# Varying an antibody against ABC-three component system middle component 6

The target is ABC-three component system middle component 6, from Pseudomonadaceae.

Target sequence: MSMLTLDSDPVLNPVNIGAELISFMLSKESNRFQLDDLYRFVQGRFSVSYDVFAYTMDWLYLIGAVDMDERGVVQYAP

Starting antibody Fv, with heavy (H:) and light (L:) chains each numbered sequentially: VH: EVQLVQSGAEVKKPGESLKISCKGSGYDFTKSIIGWVRQMPGKGLEWMGLIIPIISGIEYSPSFQGQVTISADKSITTAYLQWSSLKASDTAMYYCARLEKDGGLRVRSWGQGTLVTVSS VL: DIVMTQTPLSSPVTLGQPASISCRSSQSLTDSDGLVHLSWLQQRPGQPPRLLIYEGSNRVSGVPDRFSGSGAGTDFTLKISRVEAEDVGVYYCMQNVLGKITFGGGTKVEIK

Predicted starting complex, target first:
Amino acid sequence: MSMLTLDSDPVLNPVNIGAELISFMLSKESNRFQLDDLYRFVQGRFSVSYDVFAYTMDWLYLIGAVDMDERGVVQYAP
Amino acid sequence: EVQLVQSGAEVKKPGESLKISCKGSGYDFTKSIIGWVRQMPGKGLEWMGLIIPIISGIEYSPSFQGQVTISADKSITTAYLQWSSLKASDTAMYYCARLEKDGGLRVRSWGQGTLVTVSS
Amino acid sequence: DIVMTQTPLSSPVTLGQPASISCRSSQSLTDSDGLVHLSWLQQRPGQPPRLLIYEGSNRVSGVPDRFSGSGAGTDFTLKISRVEAEDVGVYYCMQNVLGKITFGGGTKVEIK
């Protein structure tokens, strides 16, 4: 199973989860998000495990869609 | 400085395919979101959907899901709107819009529009 | 989907007099952090739309102060205190709750 697809359920693939995370961050006045709050958002919508969430966040960070500081604060980058 | 330049007007027949473009310049294409808006002759604005170029994430308005394809090519800072088979009801002006996060999501600029005419 | 209902459909106005445009949403546009997800657009004849007001009441830089937005929840108003010839066009409200954009039906402002 690739990083970009999860099983046979396309809703659970990292691109879809990543798009929902970005849409959530874009809908808020702040651009500073606690990692736990982002997890709770996608857990409530998609019932994804923390491991899937963490994987998605690592991918978003790797491609430059988000930044994270050493305190776990996430920002929509670019 | 910031510009969204759309491809030129199109005159097509029903059943033909079409891909129109929106080329951005003067900003970092990957930091923006590109939306598409339809305006049928004499009618109001209709939201079609958007693309988030950095992840290639696409969201369609329910009315347009399965009716059009939204895409982008980051290497040439261009977003696209595409039909596989045009209908006469697709006759409209089509605008692209650049959105950015500034607090909430905000529309920053608009393309000049692409007039698409589909007639027998 | 959030339905946006705009009134009036047409607003013929004497030059120099005020115009008032109403927009009503089927759901509240104020989220839990107090952000108001309502914007006003202007479309002059033959031109693309442009943003006038964002977040309910904030004027975009360069927009004259005769334009003002007000309202919260589900009821919003755009006012033009003294209509000028250049204000002729169609005005749209736009909501973007959770990035799900919809428009009002538009209000045509014209000089009578």
């Amino acid at each position: 199973m690739s990083m970009l697809t999860l099983d046979s359920d396309p809703v659970l693939n990292p691109v879809n989860i990543g798009a929902e995370l970005i849409s959530f961050m874009l809908s808020k006045e702040s651009n500073r998000f606690q990692l736990d709050d982002l997890y709770r958002f996608v857990q409530g919508r998609f019932s994804v495990s923390y491991d899937v969430f963490a994987y998605t966040m690592d991918w978003l960070y790797l491609i430059g869609a988000v930044d994270m500081d050493e305190r776990g604060v996430v920002q929509y980058a670019p | 400085e910031v510009q969204l330049v759309q491809s030129g007007a199109e005159v097509k027949k029903p059943g033909e395919s079409l891909k129109i473009s929106c080329k951005g310049s003067g900003y970092d294409f990957t930091k923006s979101i590109i939306g598409w808006v339809r305006q049928m002759p004499g009618k109001g604005l209709e939201w079609m959907g958007l693309i988030i170029p950095i992840i290639s994430g696409i969201e369609y308005s329910p009315s347009f899901q399965g009716q059009v394809t939204i895409s982008a090519d980051k290497s040439i800072t261009t977003a696209y709107l595409q039909w596989s088979s045009l209908k006469a009801s697709d006759t409209a002006m089509y605008y692209c819009a650049r959105l950015e996060k500034d607090g909430g999501l905000r529309v920053r600029s608009w393309g000049q529009g692409t007039l698409v005419t589909v007639s027998s | 989907d959030i339905v946006m209902t705009q009134t009036p459909l047409s607003s013929p106005v004497t030059l120099g007099q005020p115009a008032s445009i109403s927009c009503r949403s089927s759901q509240s546009l104020t989220d839990s952090d107090g952000l108001v997800h309502l914007s006003w657009l202007q479309q002059r004849p033959g031109q693309p739309p442009r943003l006038l007001i964002y977040e309910g009441s904030n004027r975009v830089s360069g927009v004259p102060d005769r334009f003002s937005g007000s309202g919260a929840g589900t009821d919003f108003t755009l006012k033009i205190s003294r209509v000028e010839a250049e204000d002729v066009g169609v005005y749209y409200c736009m909501q973007n709750v959770l990035g799900k954009i919809t428009f009002g039906g538009g209000t045509k402002v014209e000089i009578k």

Every structure and outcome here is a computed prediction, and none has been measured in the lab.

## 1. H:Gly104→Ser

H:Gly104, in CDR-H3, grazes target Leu26, Lys28 and Glu29. With serine there, the design scores far below its parent, the best design so far, which for now is the starting antibody. No reliable pose emerges. The loop may need glycine's small size or backbone freedom.

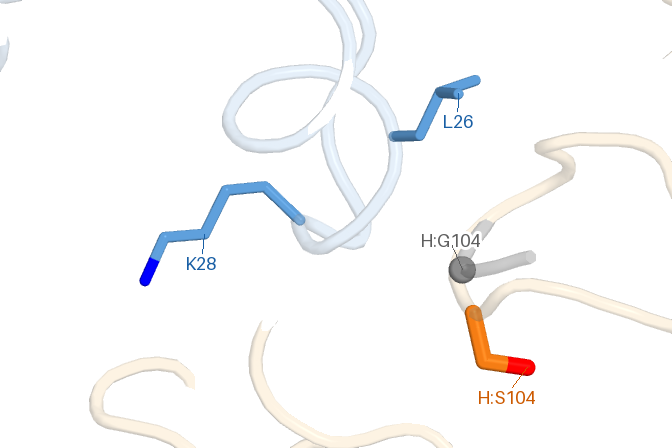
H:Gly104→Ser laid onto the parent's pose, with the old residue gray, the new one orange, and target Leu26 and Lys28 blue. Dashes in these pictures mark polar contacts in a single prediction; the text follows the consensus of the predictions, so the two can differ.

## 2. H:Ile52→Tyr/H:Leu105→Phe

H:Ile52 in CDR-H2 rests against target Ile22, while H:Leu105 in CDR-H3 holds target Leu26 through packing and a backbone-to-backbone hydrogen bond. The pair scores above the parent, and both changes carry forward.

H:Phe105 keeps the leucine's contacts. H:Tyr52 covers target Ala19 and Ile22 and hydrogen-bonds to Ser23, which H:Glu59 releases. Elsewhere, H:Lys31 gains hydrogen bonds to target Tyr76 and Pro78. Tyrosine's ring and hydroxyl plausibly suit this partly polar helix face, but this design cannot separate the two changes.

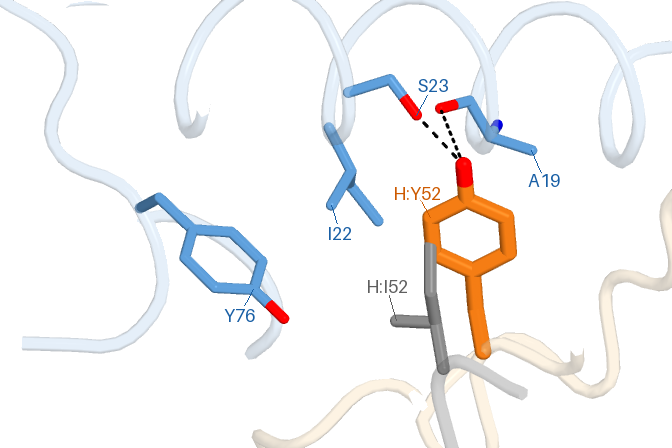
H:Ile52→Tyr with target Ala19, Ile22, Ser23 and Tyr76.

## 3. L:Leu35→Phe

In CDR-L1, L:Leu35 lightly brushes target Ser27, Lys28 and Glu29. Phenylalanine scores far below the parent and leaves the binding geometry uncertain. A rigid ring may be too bulky beside this target loop.

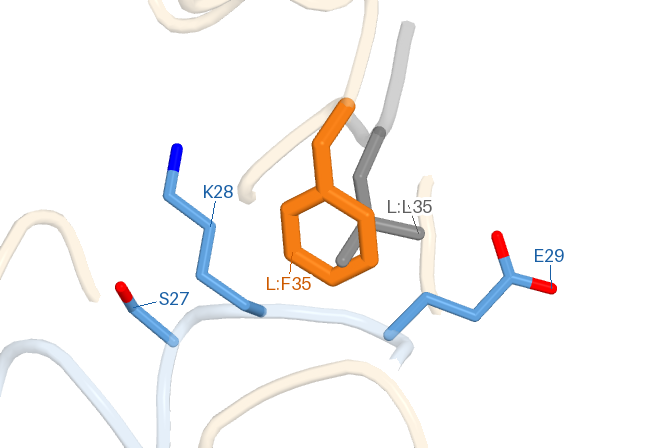
L:Leu35→Phe beside target Ser27, Lys28 and Glu29.

## 4. H:Gly103→Phe

H:Gly103 in CDR-H3 makes only marginal contact with target Lys28 and Glu29. This design scores below the parent. The ring finds no lasting partner on the target, so it probably costs loop flexibility and offers nothing in return.

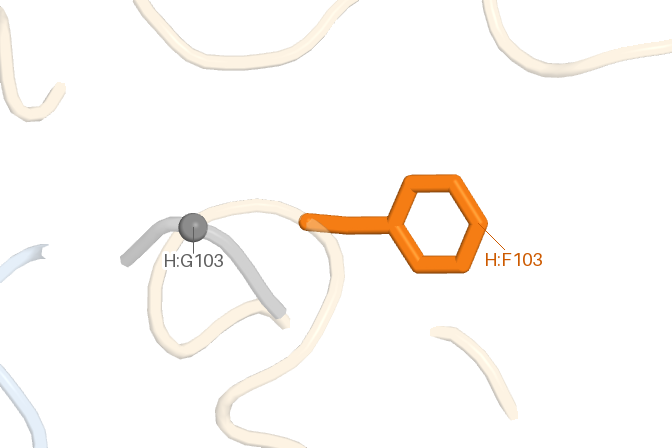
H:Gly103→Phe with the parent laid onto the new pose and no target residue near enough to draw.

## 5. H:Gly57→Phe

Another glycine, H:Gly57 in CDR-H2, just reaches target Val15. Swapping in phenylalanine scores far below the parent, and the complex cannot be modelled with confidence. There may be no room for a ring so near the target helix.

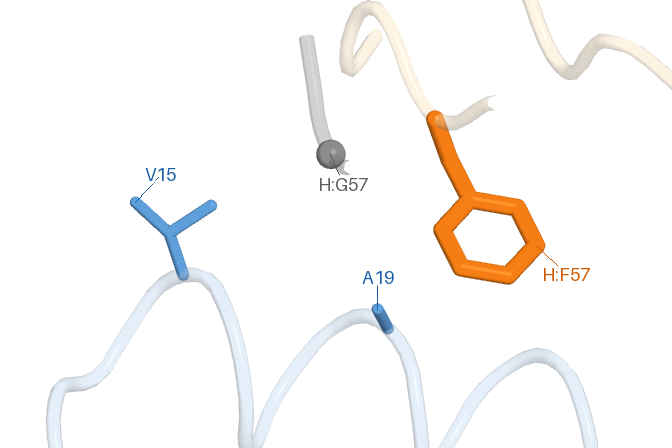
H:Gly57→Phe with target Val15 and Ala19.

## 6. H:Ile33→Leu

H:Ile33 in CDR-H1 sits against target Leu26. The leucine version scores above the parent and takes its place.

H:Leu33 touches the same residue, while H:Ile55 loses a contact with target Ile63, so the contacts do not explain the gain. Moving the side chain's branch away from the backbone might simply ease the fit.

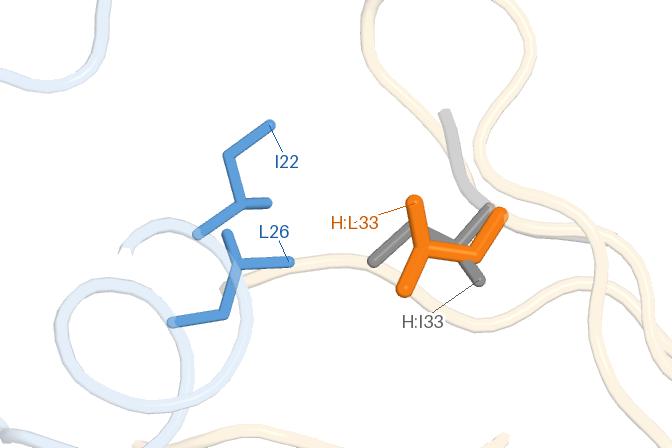
H:Ile33→Leu with target Ile22 and Leu26.

## 7. H:Phe105→Ile

H:Phe105 lies against target Leu26 and Ser27, with its backbone bonded to that of Leu26. Isoleucine scores about level with the parent, which stays.

The same contacts survive, and new ones elsewhere, including a hydrogen bond from L:Asp33 to the backbone of target Glu29, bring no clear benefit. The aromatic ring seems dispensable.

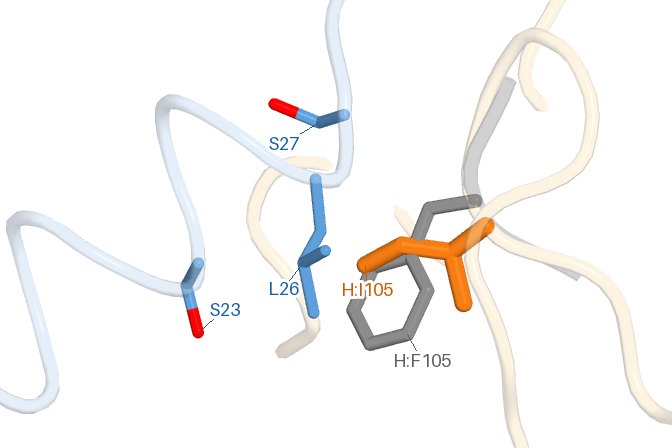
H:Phe105→Ile with target Ser23, Leu26 and Ser27.

## 8. H:Gly104→Tyr

In the current parent, H:Gly104 skims target Leu26 and Ser27. Tyrosine scores far below glycine and gives no dependable pose. Since little serine also fares badly, the position likely needs a backbone shape or close approach that only glycine allows.

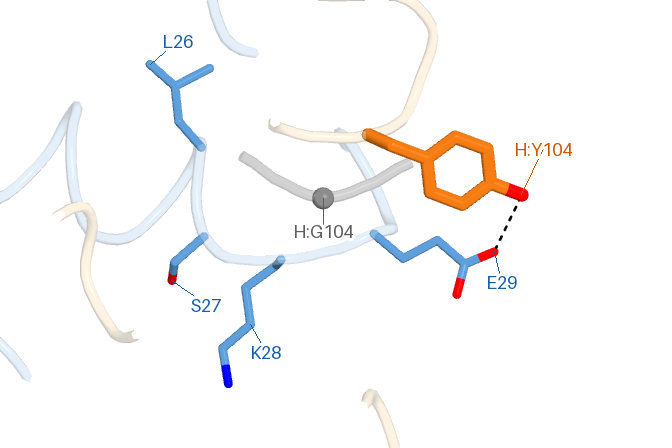
H:Gly104→Tyr with target Leu26, Ser27, Lys28 and Glu29.

## 9. H:Ile55→Trp

H:Ile55 in CDR-H2 nestles among target Val15, Gly18, Ala19, Ile22 and Trp59. With tryptophan, the design scores far below the parent. Its placement on the target is unresolved, but the large indole probably overfills this hydrophobic pocket.

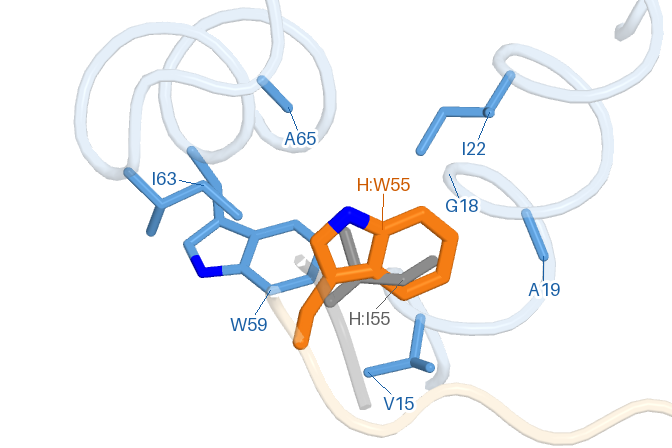
H:Ile55→Trp laid onto the parent's pose, among target residues including Val15, Ala19, Ile22 and Trp59.

## 10. L:Lys100→Ser

L:Lys100 in CDR-L3 forms a salt bridge with target Glu20 but also lies near the like-charged Arg45. Serine scores far below the parent, with no trustworthy pose. The attraction apparently matters more than any relief from repulsion.

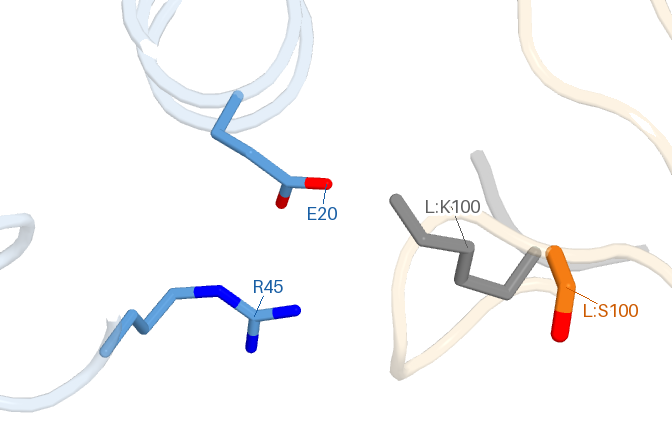
L:Lys100→Ser laid onto the parent's pose, with target Glu20 and Arg45.

## 11. H:Ile55→Gln

This change puts a polar amide where H:Ile55 meets the pocket around target Ile22 and Trp59. It scores far below the parent, and no convincing complex forms. Burying an amide without hydrogen-bond partners is costly. Together with tryptophan, the result suggests that the pocket selects for both size and nonpolar character.

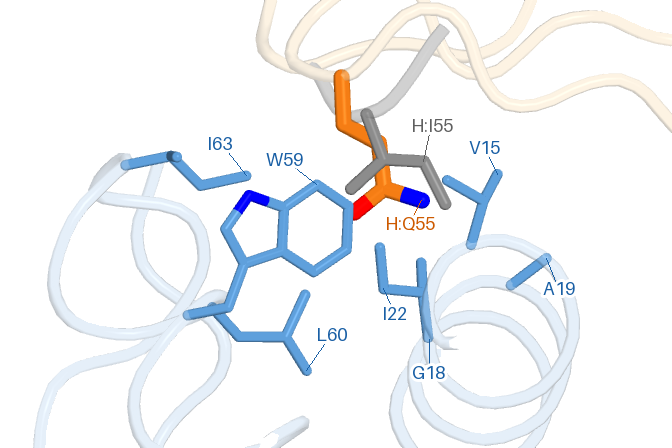
H:Ile55→Gln laid onto the parent's pose, among target residues including Gly18, Ala19, Ile22 and Trp59.

## 12. H:Phe105→Leu

H:Phe105, which contacts target Leu26 and Ser27, goes back to its starting identity. Leucine scores above the parent and is kept.

It retains the packing and backbone bond with target Leu26 but gives up Ser27. L:Asp33 now bonds to the backbone of target Glu29, and L:Leu35 reaches target Lys28. Isoleucine made similar gains without benefit, so leucine's particular shape may matter. The result also points to H:Tyr52 as the helpful half of design 2.

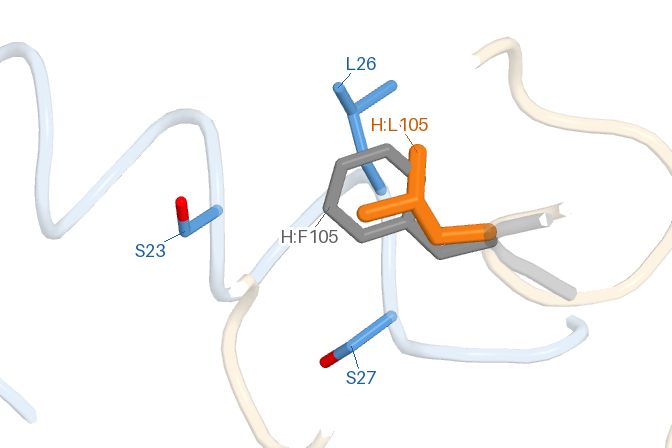
H:Phe105→Leu with target Ser23, Leu26 and Ser27.

## 13. L:Leu35→Phe

L:Leu35 now leans on target Lys28 and Glu29. In this setting, phenylalanine again scores far below the parent. The ring keeps only target Glu29, and L:Asp33 loses its bond to that residue, consistent with extra bulk disturbing the fit between the loops.

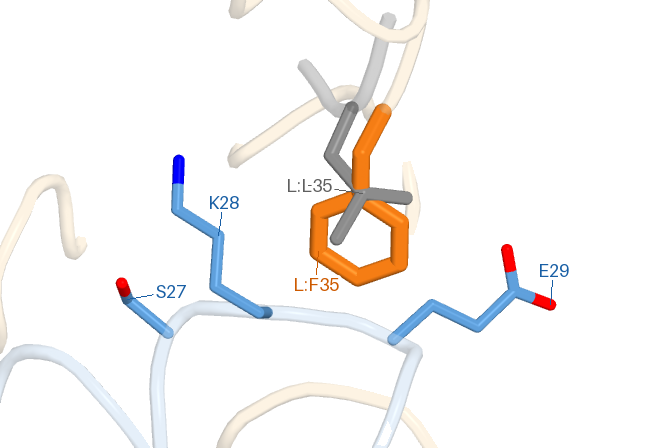
L:Leu35→Phe with target Ser27, Lys28 and Glu29.

## 14. H:Lys101→Arg

H:Lys101 in CDR-H3 hydrogen-bonds to the backbones of target Met25, Lys28 and Ser30 and touches Leu26 and Asn31. Arginine scores far below the parent.

The antibody adopts a different pose, where arginine only grazes target Asn31, Gln75, Tyr76 and Ala77. Charge alone seems insufficient: lysine's compact tip probably fits a cluster of backbone carbonyls that a broad, flat guanidinium cannot.

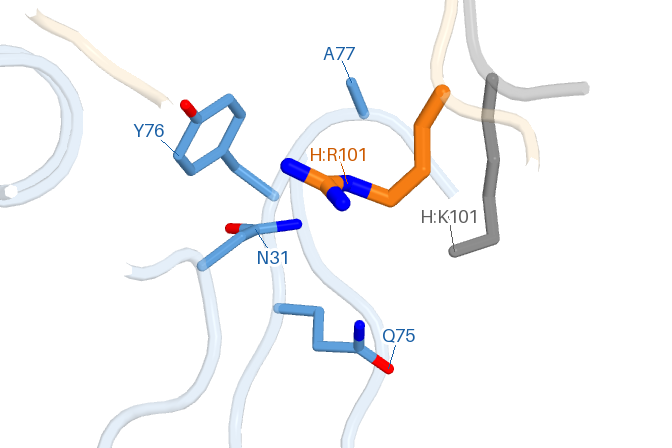
H:Lys101→Arg with the parent laid onto the new pose, showing target Asn31, Gln75, Tyr76 and Ala77.

## 15. L:Lys100→Ser

L:Lys100 still pairs with target Glu20 in this parent. The serine design scores far below it. Serine makes no stable target contact, and the bond from L:Asp33 to target Glu29 also disappears. A short, neutral side chain apparently cannot replace the salt bridge.

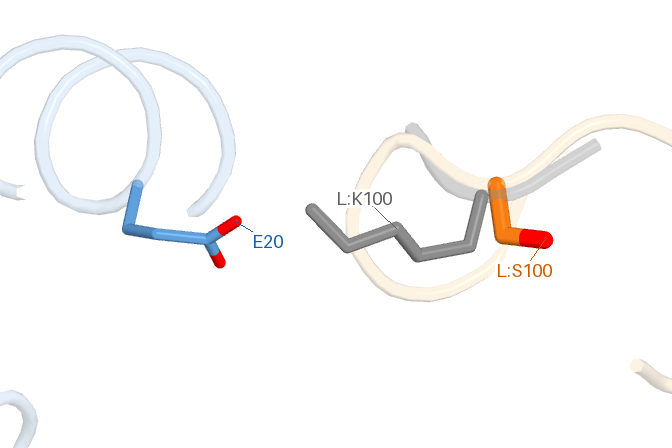
L:Lys100→Ser with target Glu20.

## 16. H:Thr30→Ser/L:Leu35→Asp

The backbone of H:Thr30 in CDR-H1 hydrogen-bonds to target Tyr76, and L:Leu35 rests on target Lys28 and Glu29. Together, the changes score below the parent.

H:Ser30 has no persistent contact. L:Asp35 touches target Glu29 and bonds to its backbone, while L:Asp33 switches to a salt bridge with target Lys28. Either the lost heavy-chain bond or an acid placed beside target Glu29 could be responsible.

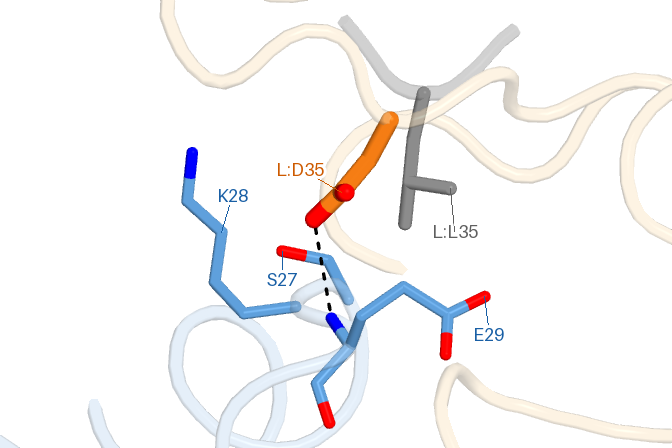
L:Leu35→Asp with target Ser27, Lys28 and Glu29.

## 17. H:Lys31→Tyr

H:Lys31 in CDR-H1 touches only Pro78, the target's last residue. Tyrosine scores above the parent and carries forward.

H:Tyr31 lies against target Ala65, Tyr76 and Ala77, hydrogen-bonds to the Gly64 backbone, and uses its own backbone to bond with Tyr76. H:Ile54 also shifts from target Pro78 to Tyr76. A broad ring with a polar tip likely fills this patch better than a flexible lysine.

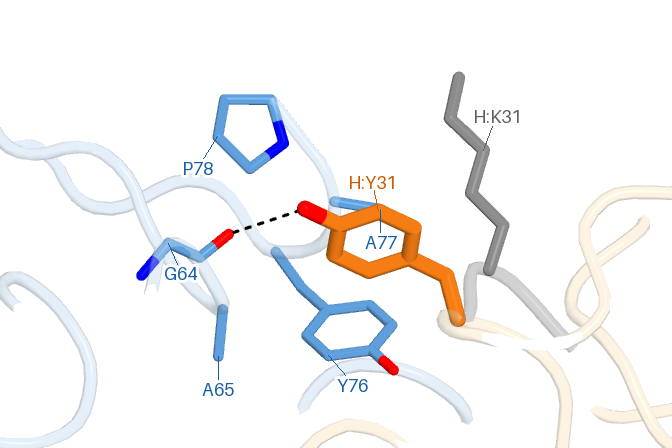
H:Lys31→Tyr with target Gly64, Ala65, Tyr76, Ala77 and Pro78.

## 18. H:Tyr31→Ala

Alanine replaces H:Tyr31, which contacts target Gly64, Ala65, Tyr76 and Ala77. The result scores below the parent. H:Ala31 reaches only target Pro78, suggesting that the previous gain comes from tyrosine's own contacts more than from removing lysine.

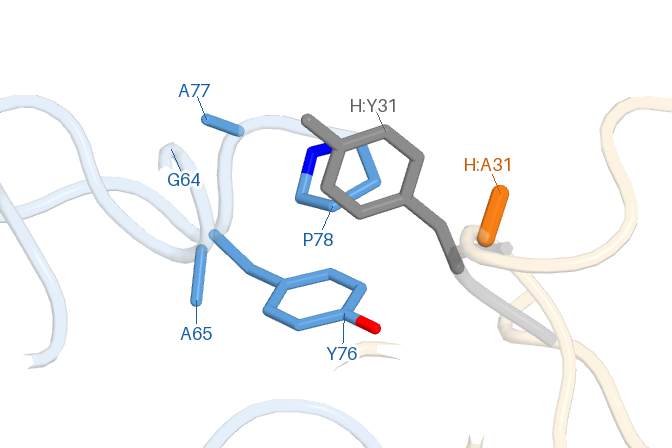
H:Tyr31→Ala with target Gly64, Ala65, Tyr76, Ala77 and Pro78.

## What this target wants

Design 17 is the best overall. It carries H:Lys31→Tyr/H:Ile33→Leu/H:Ile52→Tyr, scores far above the start, and has a confidently predicted interface.

Final sequence: VH: EVQLVQSGAEVKKPGESLKISCKGSGYDFTYSLIGWVRQMPGKGLEWMGLIYPIISGIEYSPSFQGQVTISADKSITTAYLQWSSLKASDTAMYYCARLEKDGGLRVRSWGQGTLVTVSS VL: DIVMTQTPLSSPVTLGQPASISCRSSQSLTDSDGLVHLSWLQQRPGQPPRLLIYEGSNRVSGVPDRFSGSGAGTDFTLKISRVEAEDVGVYYCMQNVLGKITFGGGTKVEIK

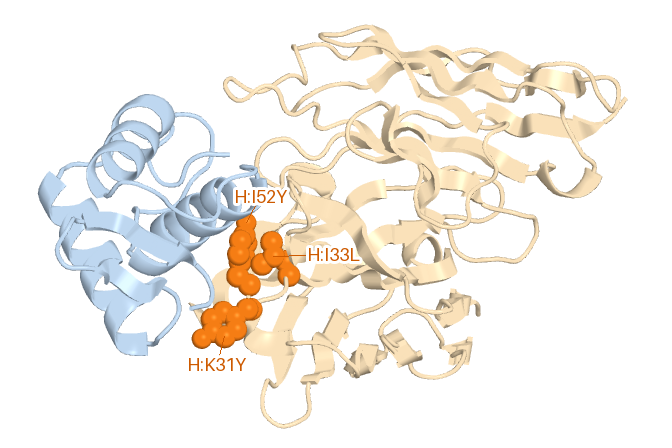
The final complex, with the target pale blue, the binder pale orange, and side chains that differ from the start as orange spheres.

Against the target's helices, the predictions favor medium-sized hydrophobic side chains: H:Ile55 in the pocket by target Ile22 and Trp59, and H:Leu33 and H:Leu105 on target Leu26. They favor tyrosine where packing and a hydrogen bond are available together, with H:Tyr31 by target Gly64 and Tyr76, and probably H:Tyr52 by target Ser23.

Two lysines appear to anchor the polar contacts: H:Lys101 at the backbones of target Met25, Lys28 and Ser30, and L:Lys100 at target Glu20. Even arginine is a poor substitute for the first.

The predictions also favor keeping H:Gly104 and L:Leu35. They disfavor rings in place of H:Gly57, H:Gly103 or L:Leu35, a bulky or polar replacement for H:Ile55, and loss of the L:Lys100 salt bridge. On this target, a position that makes little contact is not necessarily one with room to grow.